Client: What surface does this nanobody cover on its target, the cupin domain-containing protein from Deinococcus malanensis?

Target: MTSGSWVGATTMLEDTYSGKVAPTEHDQQPWQHHPYWQVARRDLIGALAGAQHCELSEQQAEPGGYVPIHHHDVEEIITVLSGTLSVMMDGQYFEMHAPSSVLIRPGVEHGWRNKSMSSATFLVYFPAQDPVSHWREPKARFEATSPQSELDSGLVACQLEFVRLERSLAG

Starting binder: QVQLQESGGGLVQAGGSLRLSCKASGISVDDSKVTWYRQAPGKERELVALIFVDGERNTVDSVKGRFTISRDNVQNTVYLEMNNLKPEDTAVYYCNAVSHERAKQYWGQGTQVTVSS

Folding the sequences together gives this model.
């Protein structure tokens, strides 16, 4: 890019861009742990960072960690930063080795697990905030304990079940 | 109620062998992801081996070729076969089961393995 010469773009950014302008330090974001998937997530870019139409999170899967089969109404990009992720996508199985990315199109059923003996770290990008997850199987357990109106906010309920696993691992 | 009970630990000389058992009740091991962990005094609990519901399995590099995880659905038990034991393998060994039927994880109380040099 040309250095220092963008006059019109800079003016438009100041006029229309009122979000957070500082980088998000990943290590300062709190981890949320799922009670039994053995997966943690932390929010990097979303409403608090000034995003209006997208979100980015970092996730960490311990050995044996997984996310059940589901789909979204928007695209999803997964980028593996370290380790290996075993993915099912629309009936096809493959391994993602760092560094790699995959596009998951709207409506495509998918899930993943960490079959390796090392942690896997990956980014999850959505071109929407708080996208709905349509779970195929394990969602029945959430539905059995939730009012009907909470089915429309299943992503929020799923996020709230990311609790710390410290007590269960201390066993 | 659900219970995991480890057994088979004990004192063994370096180079020896032990077979740990994790017997489940209240859940089926063939519907569970079962993992062996170990914890030496003053150290963090560490993963040793795991077996998925579909029977796929793995072991950590430090015990590769020496430890084997297996499952017996008739006895409702998961085993850890430990060969060529070293003093560094001394720890309390715990089994963990993630039951798909119950949507929950469970822990045993552990069994001590002591390897003398």
């Amino acid at each position: 890019m040309t250095s220092g010469s963008w006059v019109g773009a800079t003016t438009m950014l100041e006029d229309t861009y009122s979000g957070k302008v500082a980088p998000t330090e990943h290590d300062q974001q709190p981890w949320q742990h799922h009670p039994y998937w053995q997966v943690a997530r932390r929010d990097l870019i979303g409403a608090l960072a000034g995003a209006q139409h997208c979100e980015l999170s970092e996730q960490q899967a311990e050995p044996g960690g997984y996310v059940p089969i589901h789909h979204h109404d928007v695209e999803e990009i997964i980028t593996v930063l370290s380790g290996t992720l075993s993915v099912m996508m629309d009936g096809q199985y493959f391994e993602m080795h760092a560094p790699s990315s995959v596009l998951i199109r709207p409506g495509v059923e998918h899930g993943w697990r960490n079959k390796s003996m090392s942690s896997a770290t990956f980014l999850v990008y959505f071109p929407a905030q708080d996208p709905v997850s349509h779970w195929r199987e394990p969602k029945a357990r959430f539905e059995a304990t939730s009012p009907q109106s909470e089915l429309d906010s299943g992503l929020v309920a799923c996020q709230l079940e990311f609790v710390r696993l410290e007590r269960s691992l201390a066993g | 109620q659900v219970q995991l009970q480890e057994s088979g630990g004990g004192l063994v000389q370096a180079g020896g062998s032990l077979r740990l058992s994790c017997k489940a009740s209240g859940i089926s091991v063939d519907d569970s992801k079962v993992t062996w962990y170990r914890q030496a005094p003053g150290k963090e609990r560490e993963l040793v081996a795991l077996i998925f519901v579909d029977g796929e399995r793995n072991t950590v590099d430090s015990v590769k070729g020496r430890f084997t995880i297996s499952r017996d659905n008739v006895q409702n038990t998961v085993y850890l076969e430990m060969n060529n034991l070293k003093p560094e393998d001394t720890a309390v060994y715990y089994c963990n089961a993630v039951s798909h039927e119950r949507a929950k994880q469970y822990w045993g109380q552990g069994t001590q393995v002591t390897v003398s040099s």

Consultant: A patch of strands and loops, including target Pro35, Tyr36, Gln38 and Gly64, the positively charged Arg113 and Lys115, and Met117. Numbering is sequential along each chain, not an antibody scheme. All structures and outcomes here are computed rather than measured.

Client: Binder Phe52, in CDR2, rests against target Gly64, Arg113 and Lys115. Does Phe52Leu retain less affinity than the starting design?

Consultant: Yes, far less is predicted, so we keep the start. No reliable pose emerges, but leucine may lack the broad, flat face needed to cover glycine and two long side chains.

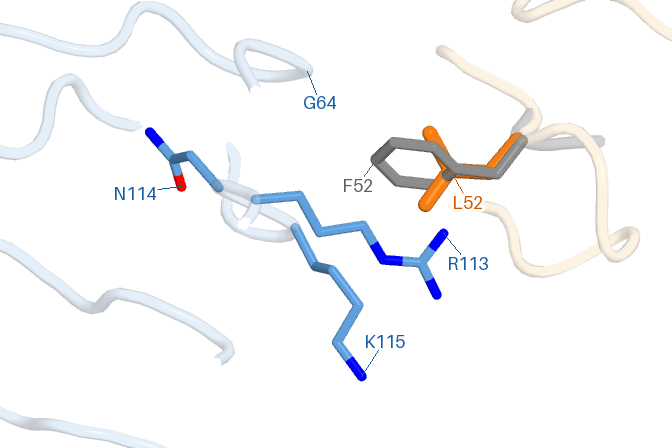
Phe52Leu beside target Gly64, Arg113, Asn114 and Lys115, with the old side chain gray, the new one orange and target residues blue. Only one of the repeated predictions is pictured each time, with dashes for its possible hydrogen bonds; only those that persist from model to model count as bonds in the text.

Client: Binder Asp54, also in CDR2, forms a salt bridge with target Arg113. What is the impact of Asp54Tyr?

Consultant: Predicted binding strength decreases sharply, so aspartate stays. The candidate cannot be placed confidently; losing the negative charge facing Arg113 is a likely cause.

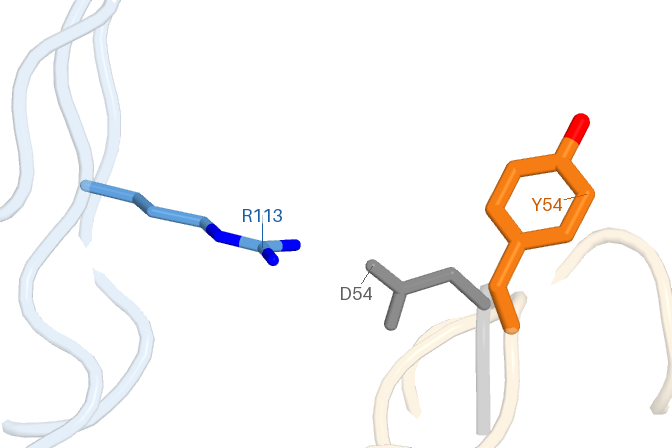
Asp54Tyr beside target Arg113.

Client: Binder His100, in CDR3, only grazes target Arg141. True or false: His100Asp would boost affinity.

Consultant: True, predicted affinity rises greatly, making this the current lead. The binder shifts, and Asp100 hydrogen-bonds to and lies against target Tyr66, which binder Lys33 and Val98 now also touch. A short carboxylate is a good hydrogen-bond acceptor and probably helps its neighbours settle around that tyrosine.

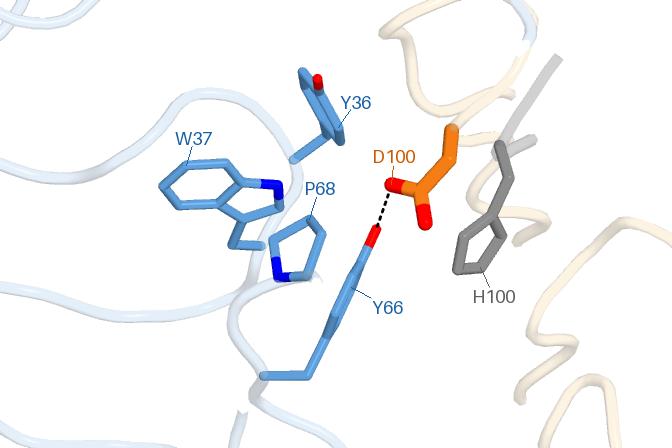
His100Asp with target Tyr36, Trp37, Tyr66 and Pro68.

Client: Binder Glu56, in CDR2, forms salt bridges with target Arg113 and Lys115 and leans on the latter. In which direction does Glu56Asp push binding?

Consultant: Nowhere much in the predictions, so glutamate stays. Aspartate keeps both bridges but loses the packing, while a shifted pose lets binder Tyr37 hydrogen-bond to target Gln38. Charge seems to matter more than length.

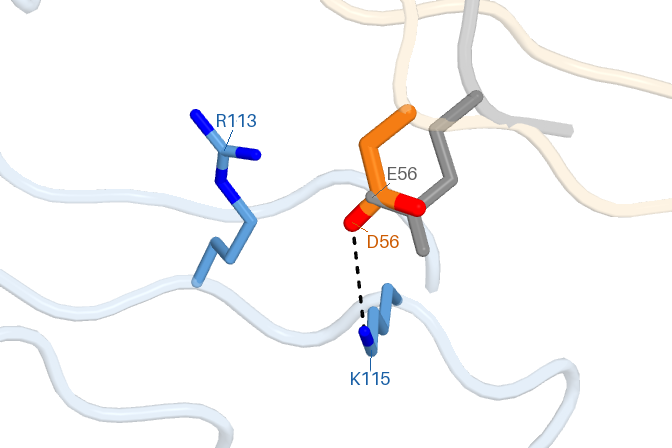
Glu56Asp with target Arg113 and Lys115.

Client: Does Phe52Tyr with Ser99Gly retain less affinity than the current lead? Binder Phe52 covers target Gly64, Arg113 and Lys115, while CDR3's Ser99 brushes target Tyr36.

Consultant: Yes, much less is expected, and neither is kept. There is no dependable pose to explain it. The added hydroxyl might fit poorly, or glycine might loosen the loop; this pair cannot separate them.

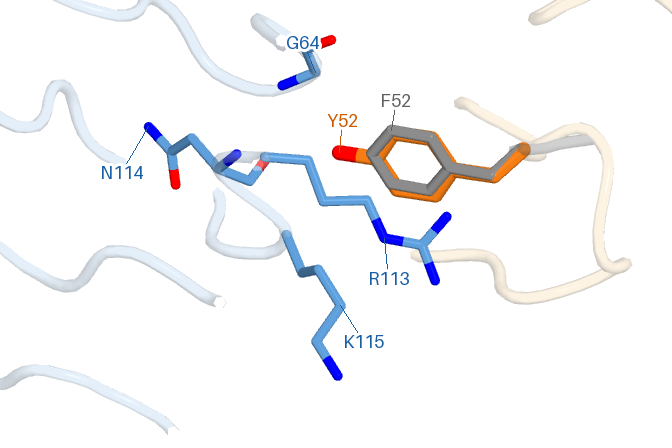
Phe52Tyr with target Gly64, Arg113, Asn114 and Lys115.

Client: Binder Lys33, in CDR1, hydrogen-bonds to target Gln38 and the Gly64 backbone, and contacts Gly64 and Tyr66. Does Lys33Tyr leave less affinity?

Consultant: Yes, computed affinity falls steeply, so lysine stays. The pose is uncertain, but a rigid ring probably cannot reproduce the bonds made by lysine's flexible amine tip.

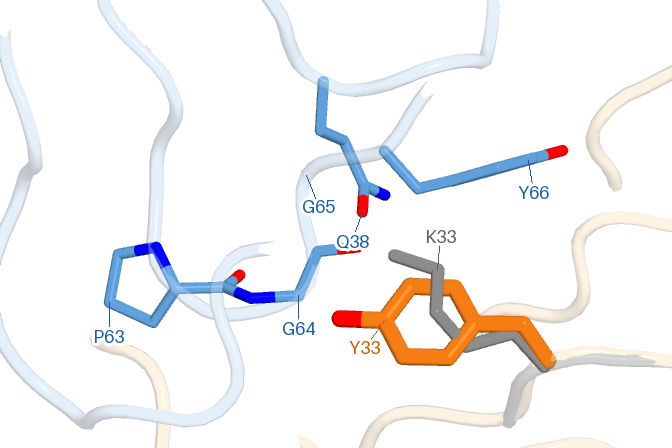
Lys33Tyr with target Gln38, Gly64 and Tyr66.

Client: Binder Thr59, in CDR2, hardly reaches target Met117. How does Thr59Met affect binding strength?

Consultant: It is essentially unaffected in the predictions, and the current lead stands. The pose moves, yet methionine still only skims Met117, suggesting that the extra length buys little.

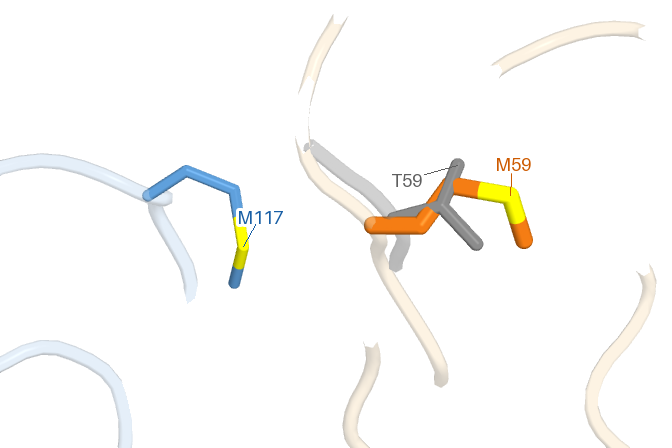
Thr59Met near target Met117.

Client: In CDR2, binder Asn58 hydrogen-bonds to the target's Lys115 backbone and touches Met117. In CDR3, Gln105 bonds to the target's Pro35 backbone and touches Tyr36. True or false: Asn58Phe with Gln105Arg would boost affinity.

Consultant: False; modelled affinity drops heavily, and both are discarded. In a shifted pose, Phe58 meets target Lys115 and Ser116, while Arg105 makes only glancing contacts. Binder Asp31 gains a salt bridge to target Arg141, but binder Lys33 and Leu50 lose packing. Losing both backbone hydrogen bonds plausibly hurts, though neither replacement can be blamed alone.

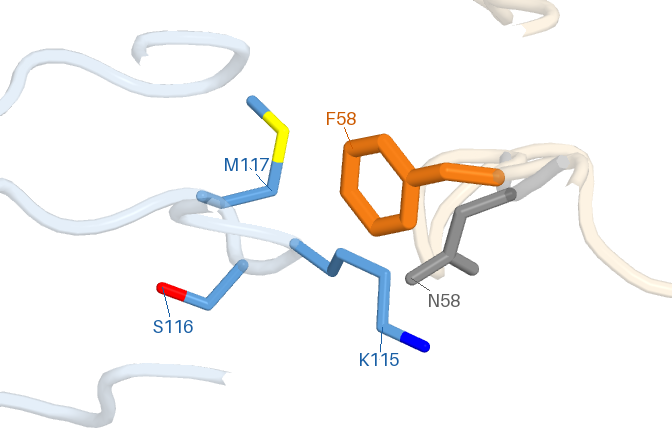
Asn58Phe with target Lys115, Ser116 and Met117.

Client: In CDR3, binder Glu101 has no lasting target contact, and Lys104 grazes target Tyr36. Suppose Glu101Tyr and Lys104Gly go in. What happens to binding?

Consultant: Predicted binding increases, and this candidate becomes the current lead. The pose shifts, with Tyr101 lying against target Pro138 and hydrogen-bonding to its backbone. Gly104 still grazes Tyr36, and binder Leu50 leaves target Pro63. Aromatic rings pair well with proline, which may explain the gain, but glycine could contribute too.

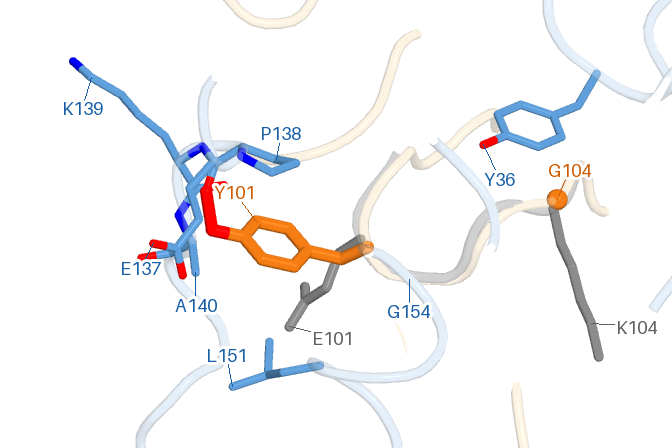
Glu101Tyr and Lys104Gly with target Tyr36, Glu137, Pro138 and Ala140.

Client: Binder Leu50, in CDR2, sits against target Met117, while CDR3's Arg102 has no stable target partner. Which way do Leu50Phe and Arg102Gly push binding?

Consultant: Computed binding stays about level, so neither is carried forward. Phe50 spreads over target Pro63, Gly64, Lys115 and Met117, and Gly102 remains unengaged. The binder shifts and gains some packing elsewhere, but its Glu56 loses the bridge to target Arg113, and its Lys33 and Asp100 lose some packing. Gains and losses may cancel.

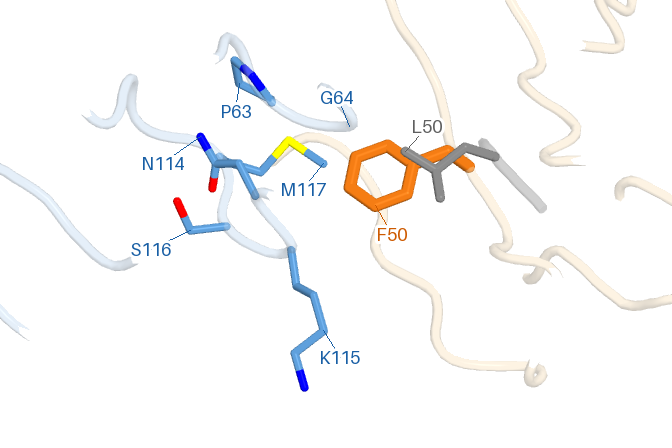
Leu50Phe with target Pro63, Gly64, Lys115 and Met117.

Client: Binder Arg57, in CDR2, makes no persistent target contact. Does Arg57Ser retain less affinity?

Consultant: No, about the same is predicted, and the current lead is unchanged. Serine finds no partner either, so this side chain probably matters little to the interface.

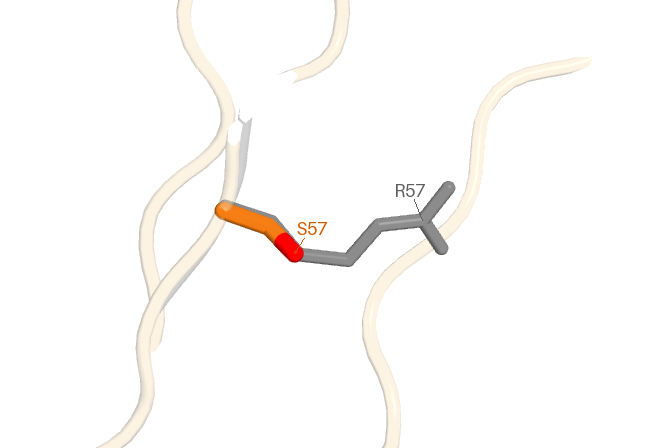
Arg57Ser, with no target residue close enough to draw.

Client: What is the impact of Phe52Tyr alone, at the binder ring covering target Gly64, Arg113 and Lys115?

Consultant: Expected binding strength decreases greatly, so phenylalanine stays. Of those partners, tyrosine keeps only Arg113. Binder Leu50 and Tyr101 lose their packing against target Met117 and Pro138, although binder Tyr37 gains a hydrogen bond to target Gln38. The site apparently accommodates a hydroxyl poorly, which could also account for the earlier result with Ser99Gly.

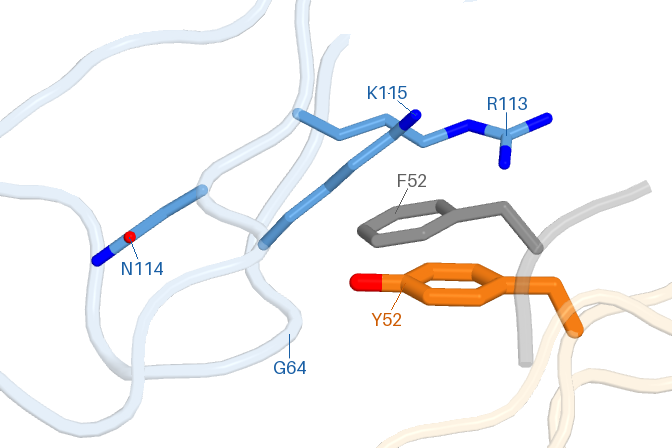
Phe52Tyr beside target Gly64, Arg113, Asn114 and Lys115.

Client: Binder Ala103 and Gln105, in CDR3, both touch target Tyr36, and Gln105 bonds to the target's Pro35 backbone. True or false: Ala103Arg with Gln105Arg would raise affinity.

Consultant: False; predicted affinity goes down, and neither is kept. Both arginines contact Tyr36, and Arg105 reaches target Gln38, but the backbone bond disappears. That loss recurs in both candidates containing Gln105Arg, making it a plausible but unproven cause.

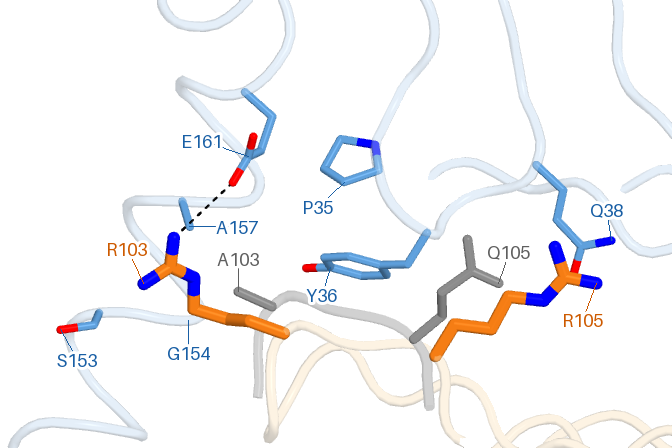
Ala103Arg and Gln105Arg with target Pro35, Tyr36, Gln38 and Gly154.

Client: Binder Ser99, in CDR3, just brushes target Tyr36. What happens with Ser99Asn?

Consultant: Modelled binding stays roughly put, so serine remains. Asparagine holds no steady contact, suggesting that the light touch contributes little.

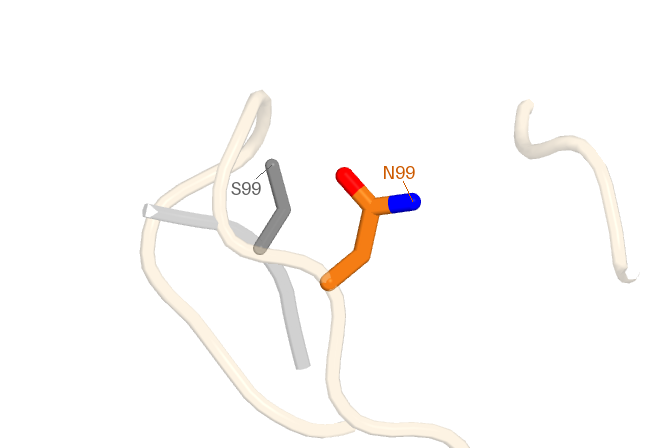
Ser99Asn, with no target residue near enough to show.

Client: Binder Glu56 pairs with target Arg113 and Lys115. In which direction does Glu56Lys push binding?

Consultant: Far downward, by prediction, so glutamate stays. No trustworthy pose results, but a positive charge facing two others probably turns attraction into repulsion. That fits the tolerance for aspartate here.

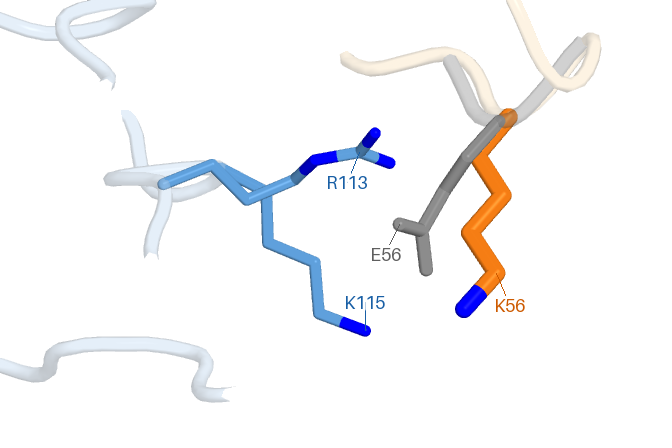
Glu56Lys with target Arg113 and Lys115.

Client: Binder Asp54 bridges to target Arg113, and binder Tyr101 packs against and bonds to target Pro138. Does Asp54Ser with Tyr101Trp retain less affinity?

Consultant: Yes, far less is computed, and the current lead holds. The candidate has no convincing placement. As with Asp54Tyr, the missing charge is a suspect, though the bulkier tryptophan may also hurt.

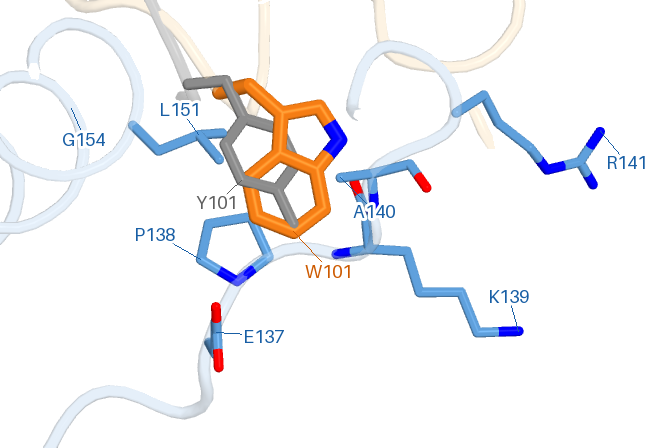
Tyr101Trp with target Glu137, Pro138, Ala140 and Arg141.

Client: Binder Ile27 in CDR1 and Tyr106 in CDR3 both lack consistent target contacts. What is the impact of Ile27Pro with Tyr106Gln?

Consultant: Predicted binding strength decreases, so both are dropped. Neither new residue engages the target. As the pose shifts, binder Lys33 loses target Tyr66, and binder Tyr37 bonds to target Gln38. The contacts give no clear explanation; altered loop shape is possible.

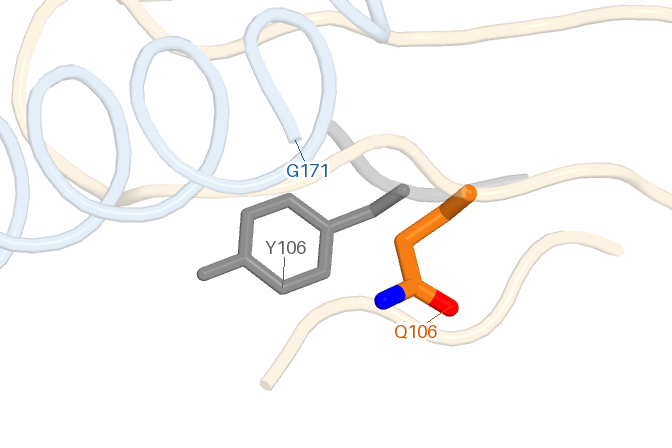
Tyr106Gln near target Gly171.

Client: Which design is best overall?

Consultant: The one carrying His100Asp, Glu101Tyr and Lys104Gly. It is predicted to bind far better than the start, with moderate confidence in the modelled interface.

Final binder: QVQLQESGGGLVQAGGSLRLSCKASGISVDDSKVTWYRQAPGKERELVALIFVDGERNTVDSVKGRFTISRDNVQNTVYLEMNNLKPEDTAVYYCNAVSDYRAGQYWGQGTQVTVSS

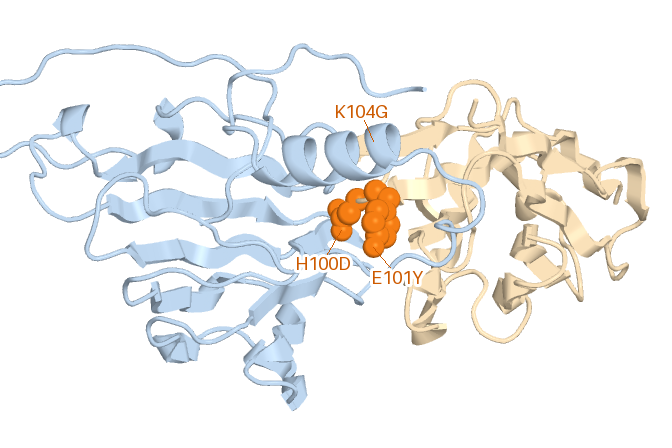
The whole final complex, with the target pale blue, the binder pale orange and side chains that differ from the start as orange spheres.

Client: What does this target want from a binder?

Consultant: In CDR2, the predictions favor negative charges facing target Arg113 and Lys115: aspartate at binder position 54 and either acid at 56. They favor phenylalanine at 52, with a hydrophobic residue at 50 against target Met117. Binder Lys33 supplies hydrogen bonds worth keeping, as do Asn58 and Gln105, though the evidence for those two comes from paired replacements.

In CDR3, they favor Asp100 against target Tyr66, and Tyr101, accompanied by Gly104, against target Pro138. Avoid leucine or tyrosine at binder position 52, tyrosine at 33, removing or reversing the acidic charges at 54 and 56, and trading hydrogen bonds to the target's backbone for bulk.